# Fitting an antibody Fv to a charged helical surface on UPF0122 protein A2V59_01550

This site on UPF0122 protein A2V59_01550, from the Terrabacteria group, posed a problem of mixed chemistry. Its helices present acids and arginines beside aromatic and aliphatic side chains, so a binder must cover nonpolar surface without stranding the neighboring charges. All structures and binding effects described here were predicted by computation, not measured in a laboratory.

Target sequence: MDRELTERLRVIRLFDTYGRLLSIRQQRLLRLYYHDDLSLSEIAEQDEVTRQAVFDALHRSTEELERLEASLQVMESRRQLIGRLNALATALRRLRERVGADVVAEVEQELDALRRTAG

Starting Fv: VH: QVQLQQSGPRLVRPSQTLSLTCAISGDSVSSTSAIWSWIRQSPSRGLEWLGRTYYKGVWINKYAVSVESRITVNPDTSRNQFTLQLNSVTPEDTALYYCARSSDEDNDFFVFYYWGQGTLVTVSS VL: QSALTQPASVSGSPGQSITISCTGTSSSEFGSAHFHWYQQHPDKAPKVLLYEDSKRASGVSSRFSGSKSGNTASLTISGLQAEDQADYHCQSAGLPGIAVFGGGTKLTVL

Structure prediction before any mutation:
């Protein structure tokens, strides 16, 4: 995956997780740049500020998102949970092969629901 | 004023972990105005920023995509230093490694004013 | 990575002016980013020469100047001297805040 795309996707995930904790101005700038794909120059023209001012504001906003993840670890915790649920699903499928589908059907349904909720 | 002194082994075998230390004098590793980075240099890739750690009420880390899965940068406030750990090394990790400091002010966040002396690390069997 | 492209080498005679270019491969990433320049003599760590495209670091001669046009930065050394023989590195940062270096340029003073 392209380095620039990888970095951009991380910021989008952080913004989707923590964006509501940012100021209204920060939320708007991140949406314009990362969701609406406006250039720094286009945002600067709309806001009647320099491109450097837009760059600085976006940089500080992404730094705050990283600070929130460093403190709260919501994204990392979800990743770990999904990993454990996938391991459990594998183990349950193996059990199903030994004891039959009827025996494990209700547990499989609940596990699938839990995996969808965590995803 | 600020001085960075590096230490660590100069030879590491493939698949092992490269570990380097950068001791800080004239500043605190927990200074909220300081950003602590590792940068390496090789003939084939030139200078390559690897990652940073810095303190803003919590420790914030950021790593280059190319090494993100293998790298850890850890501060040590009791010894006033920070370390690089790079796991699963190959000969392509052979390089001259530097620690560096930048400032959390305006655009200086990415300007490296202070550098360690460099540590040449060879990855070879 | 070579996200910033520099010539591998340049040369000049004492007293001449030379220019080293640095071009970002992505105008969306580097078109509004600042560029910084480092000088590195053999067996020494890099030393910052210019930051924010054109600002000289403390103690740097006015013979060093910089400019930027779009995603291309330029370092100009006027009145070339033997001590200017060194490697020169450009560096920039895109969003979300990682540092990227060029491949470096070896300057030979003839």
């Amino acid at each position: 995956m392209d380095r620039e795309l990888t970095e951009r996707l991380r910021v989008i995930r952080l913004f989707d997780t923590y964006g509501r904790l940012l100021s209204i101005r920060q939320q708007r700038l991140l949406r314009l740049y990362y969701h609406d794909d406006l250039s720094l120059s286009e945002i600067a023209e709309q806001d009647e500020v320099t491109r450097q001012a837009v760059f600085d504001a976006l940089h500080r906003s992404t730094e705050e998102l990283e600070r929130l993840e460093a403190s709260l670890q919501v994204m990392e915790s979800r990743r770990q949970l999904i990993g454990r649920l996938n391991a459990l699903a594998t183990a349950l499928r193996r059990l199903r092969e030994r004891v039959g589908a009827d025996v494990v059907a209700e547990v499989e349904q609940e596990l699938d629901a839990l995996r969808r909720t965590a995803g | 004023q600020v001085q960075l002194q590096q230490s660590g082994p100069r030879l590491v075998r493939p698949s092992q972990t490269l570990s380097l230390t950068c001791a800080i004098s004239g500043d605190s590793v927990s200074s909220t105005s300081a950003i602590w980075s590792w940068i390496r240099q090789s003939p084939s890739r030139g200078l390559e920023w690897l990652g940073r750690t810095y303190y803003k009420g919590v420790w914030i880390n950021k790593y280059a995509v190319s090494v993100e899965s293998r790298i850890t940068v850890n501060p040590d406030t009791s010894r006033n230093q920070f370390t690089l750990q790079l796991n699963s090394v190959t000969p392509e990790d052979t390089a001259l490694y530097y620690c560096a400091r930048s400032s959390d002010e305006d655009n200086d966040f990415f300007v490296f004013y202070y550098w360690g002396q460099g540590t040449l690390v060879t990855v070879s069997s | 990575q070579s996200a910033l492209t520099q010539p591998a080498s340049v040369s000049g005679s004492p007293g001449q002016s030379i220019t080293i270019s640095c071009t970002g491969t992505s105008s969306s990433e580097f078109g509004s980013a600042h560029f910084h320049w480092y000088q590195q003599h053999p067996d020494k760590a890099p030393k910052v020469l210019l930051y924010e495209d054109s600002k000289r670091a403390s103690g740097v001669s006015s013979r060093f100047s910089g400019s930027k046009s779009g995603n291309t930065a330029s370092l100009t050394i006027s009145g070339l001297q033997a001590e200017d023989q060194a490697d020169y590195h450009c560096q920039s940062a895109g969003l979300p805040g990682i540092a990227v270096f060029g491949g470096g340029t070896k300057l030979t003073v003839l």

Numbering is sequential along each chain, and antibody residues are labeled heavy or light.

## Light S32->D

Light S32, in CDR-L1, rested against target L40. Set against the starting design, the variant was predicted to bind better and became the best design so far. The aspartate kept that contact and gained a salt bridge and a backbone hydrogen bond with target R51, suggesting that this patch welcomed an acid.

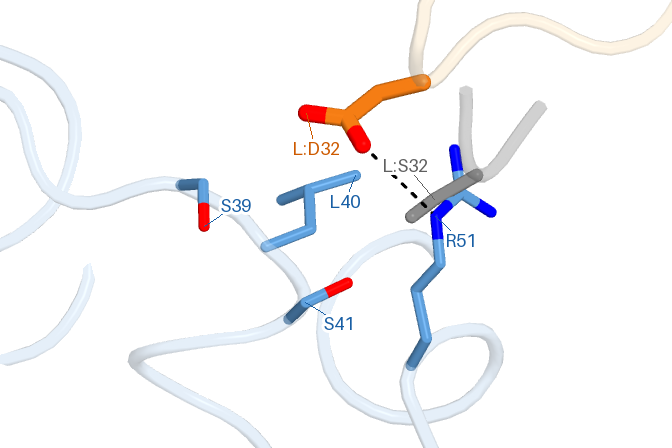
Light S32->D beside target L40 and R51, with the old side chain gray, the new one orange and target residues blue. In every panel, a dashed line is a polar contact in that particular model; the text counts only contacts that most of the models share.

## Light D32->N

Light D32 touched target L40 and paired with target R51. Introducing asparagine compromised the predicted affinity, so aspartate stayed. The amide lay against target L40 and F55 without the salt bridge. Since the two side chains are similar in size, charge probably made the difference.

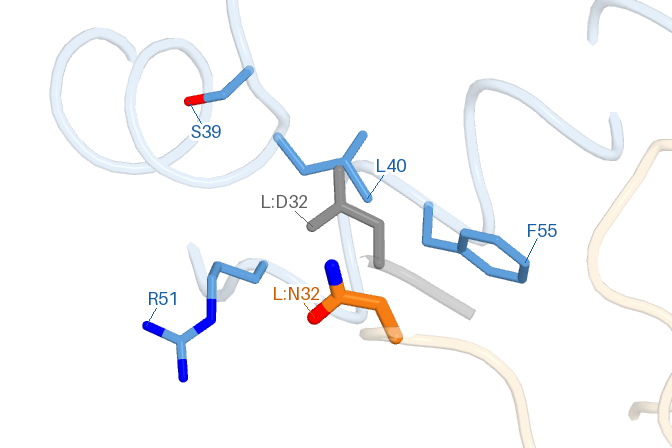
Light D32->N near target L40, R51 and F55.

## Heavy I60->V + light S28->D + light G31->E

Heavy I60, in CDR-H2, leaned on target R67. In CDR-L1, light S28 hydrogen-bonded to target E4, and light G31 grazed target R51. Versus the best design so far, computed binding was about equivalent, and the swaps were dropped.

The valine contacted target E66 and R67, the aspartate made only glancing contacts, and the glutamate paired with target R51. Light E29 lost its salt bridge to target R3, so gains and losses may have canceled.

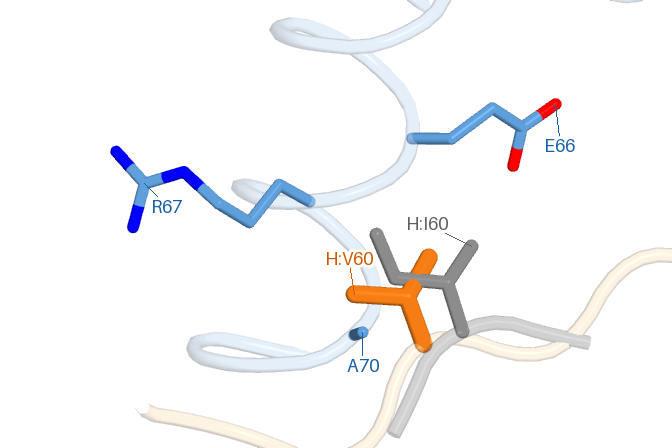
Heavy I60->V near target E66, R67 and A70.

## Heavy R52->N

Heavy R52, in CDR-H2, formed a salt bridge with target E63. The swap was a major setback for predicted binding and was rejected. No reliable bound structure emerged, but a short, neutral asparagine presumably lacked the reach and charge to serve that glutamate.

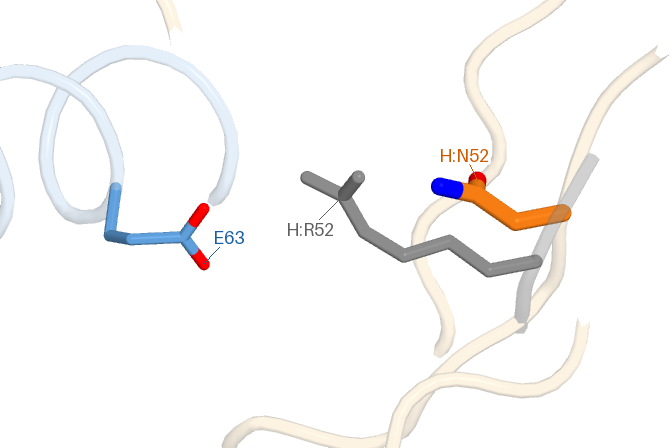
Heavy R52->N with target E63.

## Light I98->K

Light I98, in CDR-L3, lay against target E7. With lysine there, the Fv was predicted to bind far more loosely, so isoleucine stayed. The complex could not be modelled with confidence, leaving the cause unclear. A nearby acid was evidently no guarantee that a long, positive side chain would fit.

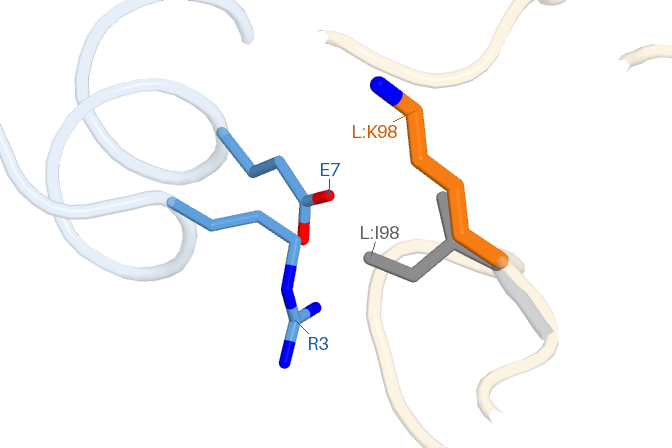
Light I98->K near target R3 and E7.

## Light I98->N

This variant replaced the same isoleucine, beside target E7, with asparagine. Compared with the best design so far, its computed binding was superior, and the swap was carried forward. The amide hydrogen-bonded to target E7, while heavy N107 gained a hydrogen bond to target Q52. A compact polar group probably suited the carboxylate better than a hydrocarbon did.

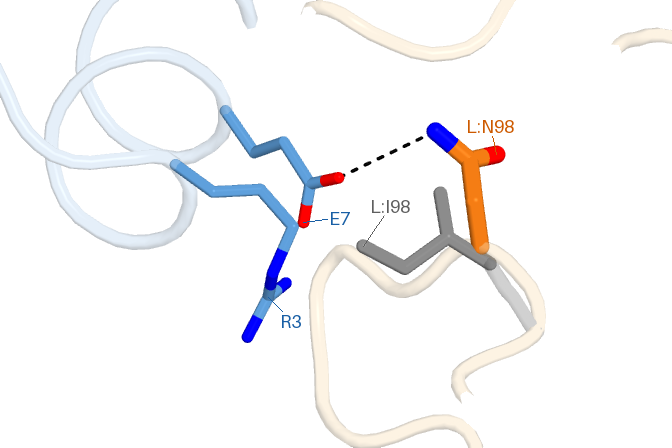
Light I98->N near target R3 and E7.

## Light G94->L

Light G94, in CDR-L3, had no lasting contact with the target. Introducing leucine roughly conserved the predicted affinity, and glycine was retained. The leucine reached target R3, and heavy K62 paired with target E7, but heavy R52 lost its bridge to target E63. The exchange appeared to be even.

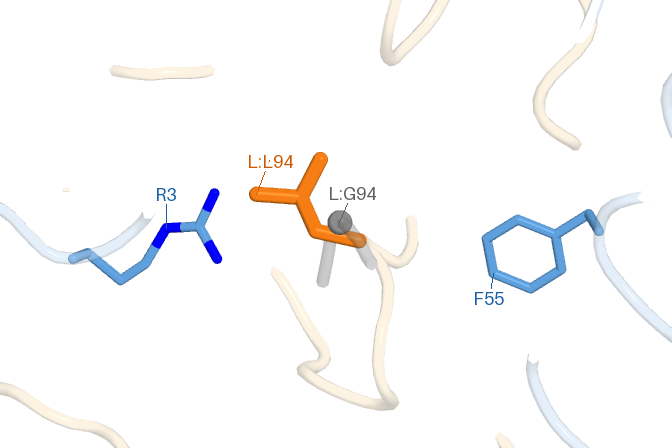
Light G94->L near target R3 and F55.

## Heavy V58->Q + light A93->W + light V100->Y

Heavy V58, in CDR-H2, skimmed target R67, A70 and S71. In CDR-L3, light A93 brushed target F55, and light V100 brushed target R3. Predicted binding was far weaker than for the best design so far, and the variant was discarded. It yielded no dependable complex. The aromatic rings may have crowded CDR-L3, although no single swap could be blamed.

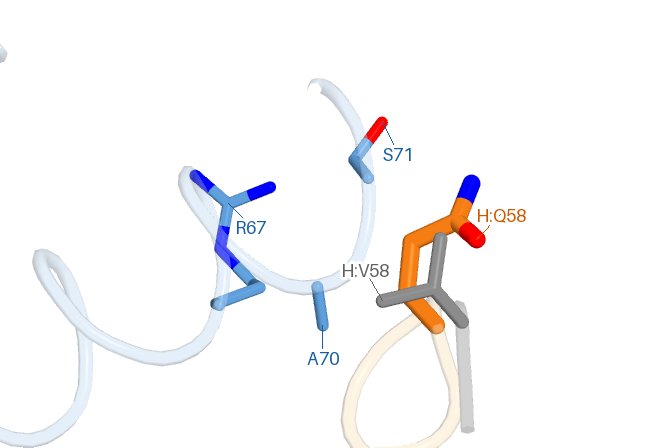
Heavy V58->Q near target R67, A70 and S71.

## Light E29->Y + light D32->F + light L95->Y

Light E29 and D32 formed salt bridges with target R3 and R51, respectively. Light L95, in CDR-L3, nestled among target Y33, L40, F55, L58 and H59. Together the swaps were a severe setback for computed binding, and none was kept. No trustworthy binding geometry emerged, so lost charges and added bulk both remained plausible causes.

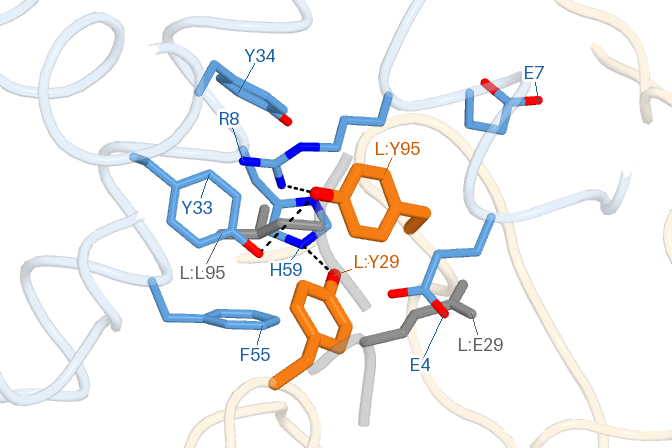
Light L95->Y + light E29->Y, with target E4, E7, Y33, F55 and H59.

## Light D32->S

Light D32 hydrogen-bonded to the backbone of target L40 and paired with target R51. With serine restored, the Fv was expected to bind much more loosely, so aspartate stayed. The variant could not be placed confidently on the target. In this background, the acid probably anchored CDR-L1.

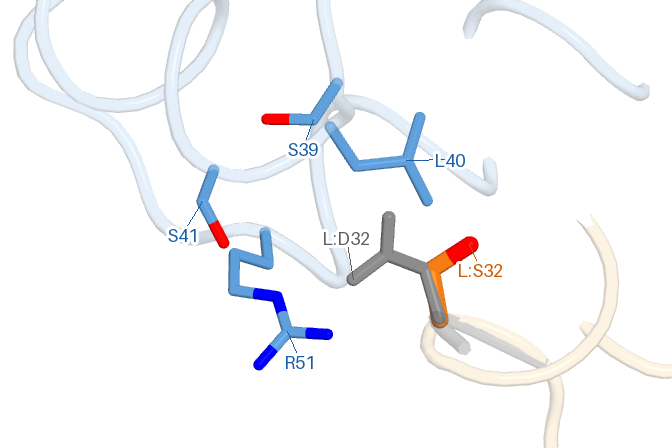
Light D32->S, with the variant laid onto the earlier design's pose, beside target L40 and R51.

## Light L95->W + light G97->H + light N98->F

Within CDR-L3, light L95 occupied the patch around target F55, light G97 grazed target E7, and light N98 hydrogen-bonded to that glutamate. Set against the best design so far, the variant showed greatly inferior predicted binding and was dropped.

The tryptophan stayed on the patch and hydrogen-bonded to target Y34, and the histidine bonded to target R3. However, the phenylalanine found no stable partner, and heavy R52 parted from target E63. The lost polar interactions may have outweighed the new ones.

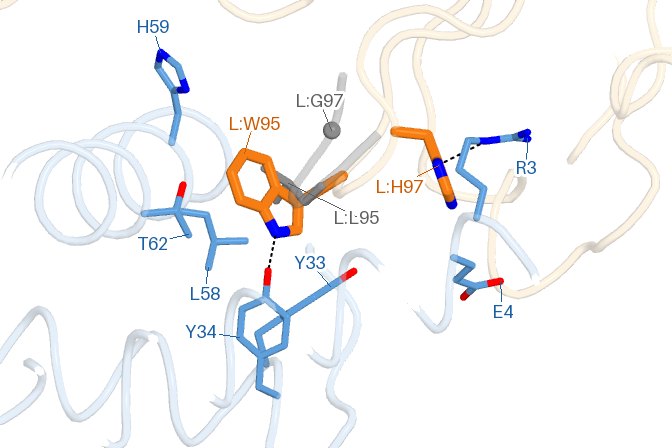
Light L95->W + light G97->H, with target R3, E4, Y33, Y34 and H59.

## Heavy F110->Y + light S26->G + light D32->N

Heavy F110, in CDR-H3, rested on target H59. Light S26, in CDR-L1, hydrogen-bonded to target E4, while light D32 held target L40 and R51. Introduced together, the swaps badly compromised the modelled affinity and were rejected.

The tyrosine added a hydrogen bond to target H59, but the glycine lost contact, and the asparagine offered target R51 a hydrogen bond in place of a salt bridge. The earlier light D32->N variant suggested that the missing charge contributed.

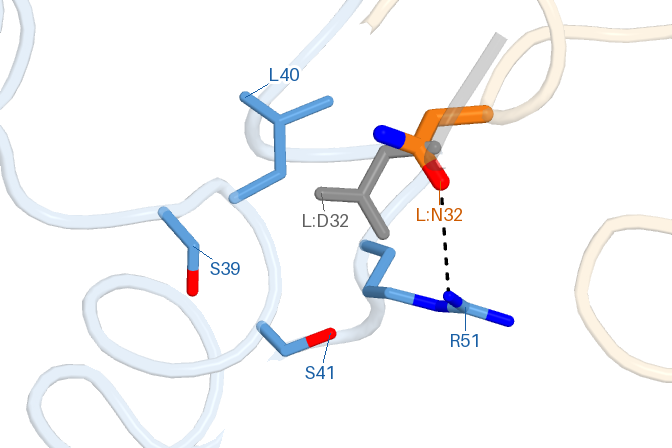
Light D32->N beside target S39, L40, S41 and R51.

## Light S28->D

Light S28 hydrogen-bonded to target E4. Versus the best design so far, aspartate gave far weaker predicted binding and was not kept. It lay against target S39 instead, while heavy R52 and Y54 both lost their bonds to target E63. Repulsion from target E4 may have shifted the Fv without enough compensation in this variant.

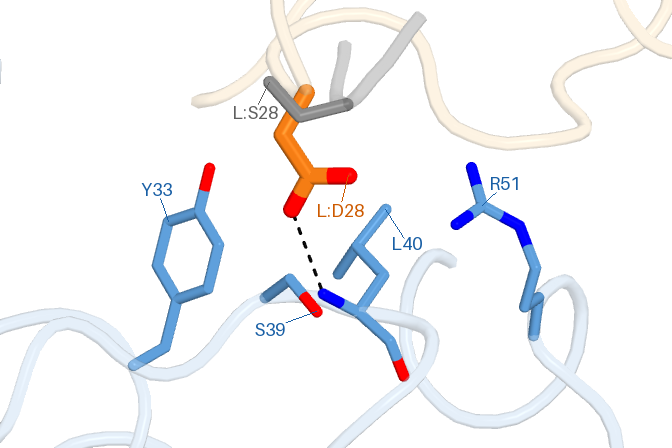
Light S28->D, with the old binder laid onto the new pose, near target Y33, S39, L40 and R51.

## Light S28->D + light D32->S + light G94->L

Light S28 bonded to target E4, light D32 held target L40 and R51, and light G94 had no regular partner. The combination was an improvement for predicted binding and became the best design so far.

Light D28 now hydrogen-bonded to the backbone of target L40 and S41 and to the latter's side chain. Light S32 lay against target L40, R51 and F55, light L94 brushed target R3 and F55, and light G31 gained a backbone hydrogen bond to target R51.

Alone, each CDR-L1 swap had been strongly unfavorable and the leucine neutral. Plausibly, removing the acid at light position 32 let the one at light position 28 take over as the anchor, although the leucine's share was not isolated.

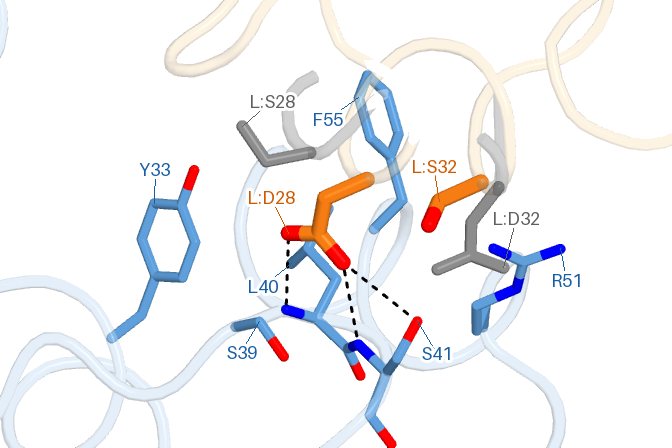
Light D32->S + light S28->D, with the old binder laid onto the new pose, near target S39, L40, S41, R51 and F55.

## Light G31->E

Light G31 made a backbone hydrogen bond to target R51. With glutamate, the Fv was predicted to bind much like the best design so far, and glycine stayed. A salt bridge to the same arginine replaced the hydrogen bond, apparently for little net gain.

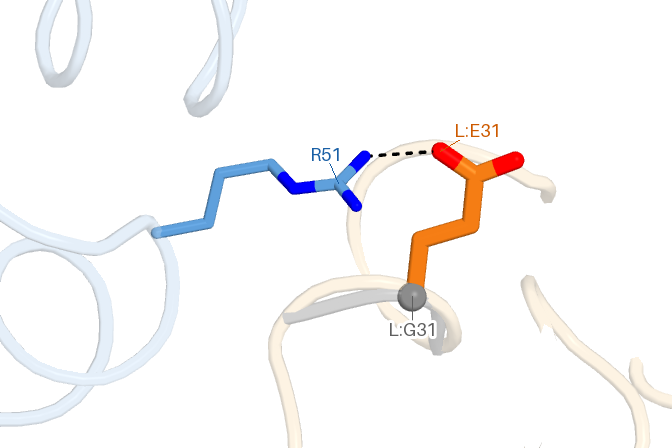
Light G31->E with target R51.

## What the predictions favor

The best design overall carried light S28->D + light G94->L + light I98->N, with light position 32 back at serine. It was predicted to bind far better than the starting Fv.

Final Fv: VH: QVQLQQSGPRLVRPSQTLSLTCAISGDSVSSTSAIWSWIRQSPSRGLEWLGRTYYKGVWINKYAVSVESRITVNPDTSRNQFTLQLNSVTPEDTALYYCARSSDEDNDFFVFYYWGQGTLVTVSS VL: QSALTQPASVSGSPGQSITISCTGTSSDEFGSAHFHWYQQHPDKAPKVLLYEDSKRASGVSSRFSGSKSGNTASLTISGLQAEDQADYHCQSALLPGNAVFGGGTKLTVL

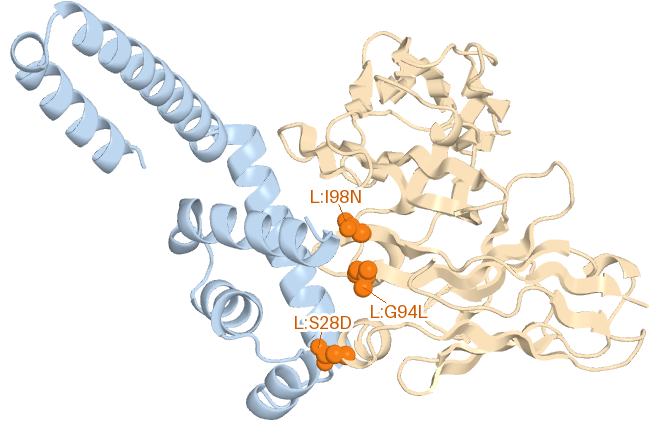
The final complex, with the target pale blue, the binder pale orange and side chains that differ from the start as orange spheres.

The predictions favored a nonpolar center, with light L95 on the patch around target F55, light P96 against target V11 and T62, and heavy F109 and F110 on target H59. Around it they favored matched polar partners: heavy R52 and Y54 for target E63, heavy D104 for target R60, and heavy K62 and a small amide at light position 98 for target E7.

CDR-L1 fared best with an aspartate gripping the target's S39–S41 loop. That could come from light position 32 or, better, from light position 28 when accompanied by light S32 and L94. An extra acid at light position 31 brought no clear benefit.

The predictions argued against removing that anchor without a replacement, trading heavy R52 for asparagine, placing lysine at light position 98, or adding several aromatics to the light loops at once. They also favored judging neighboring swaps together, since a side chain's value depended on the rest of its loop.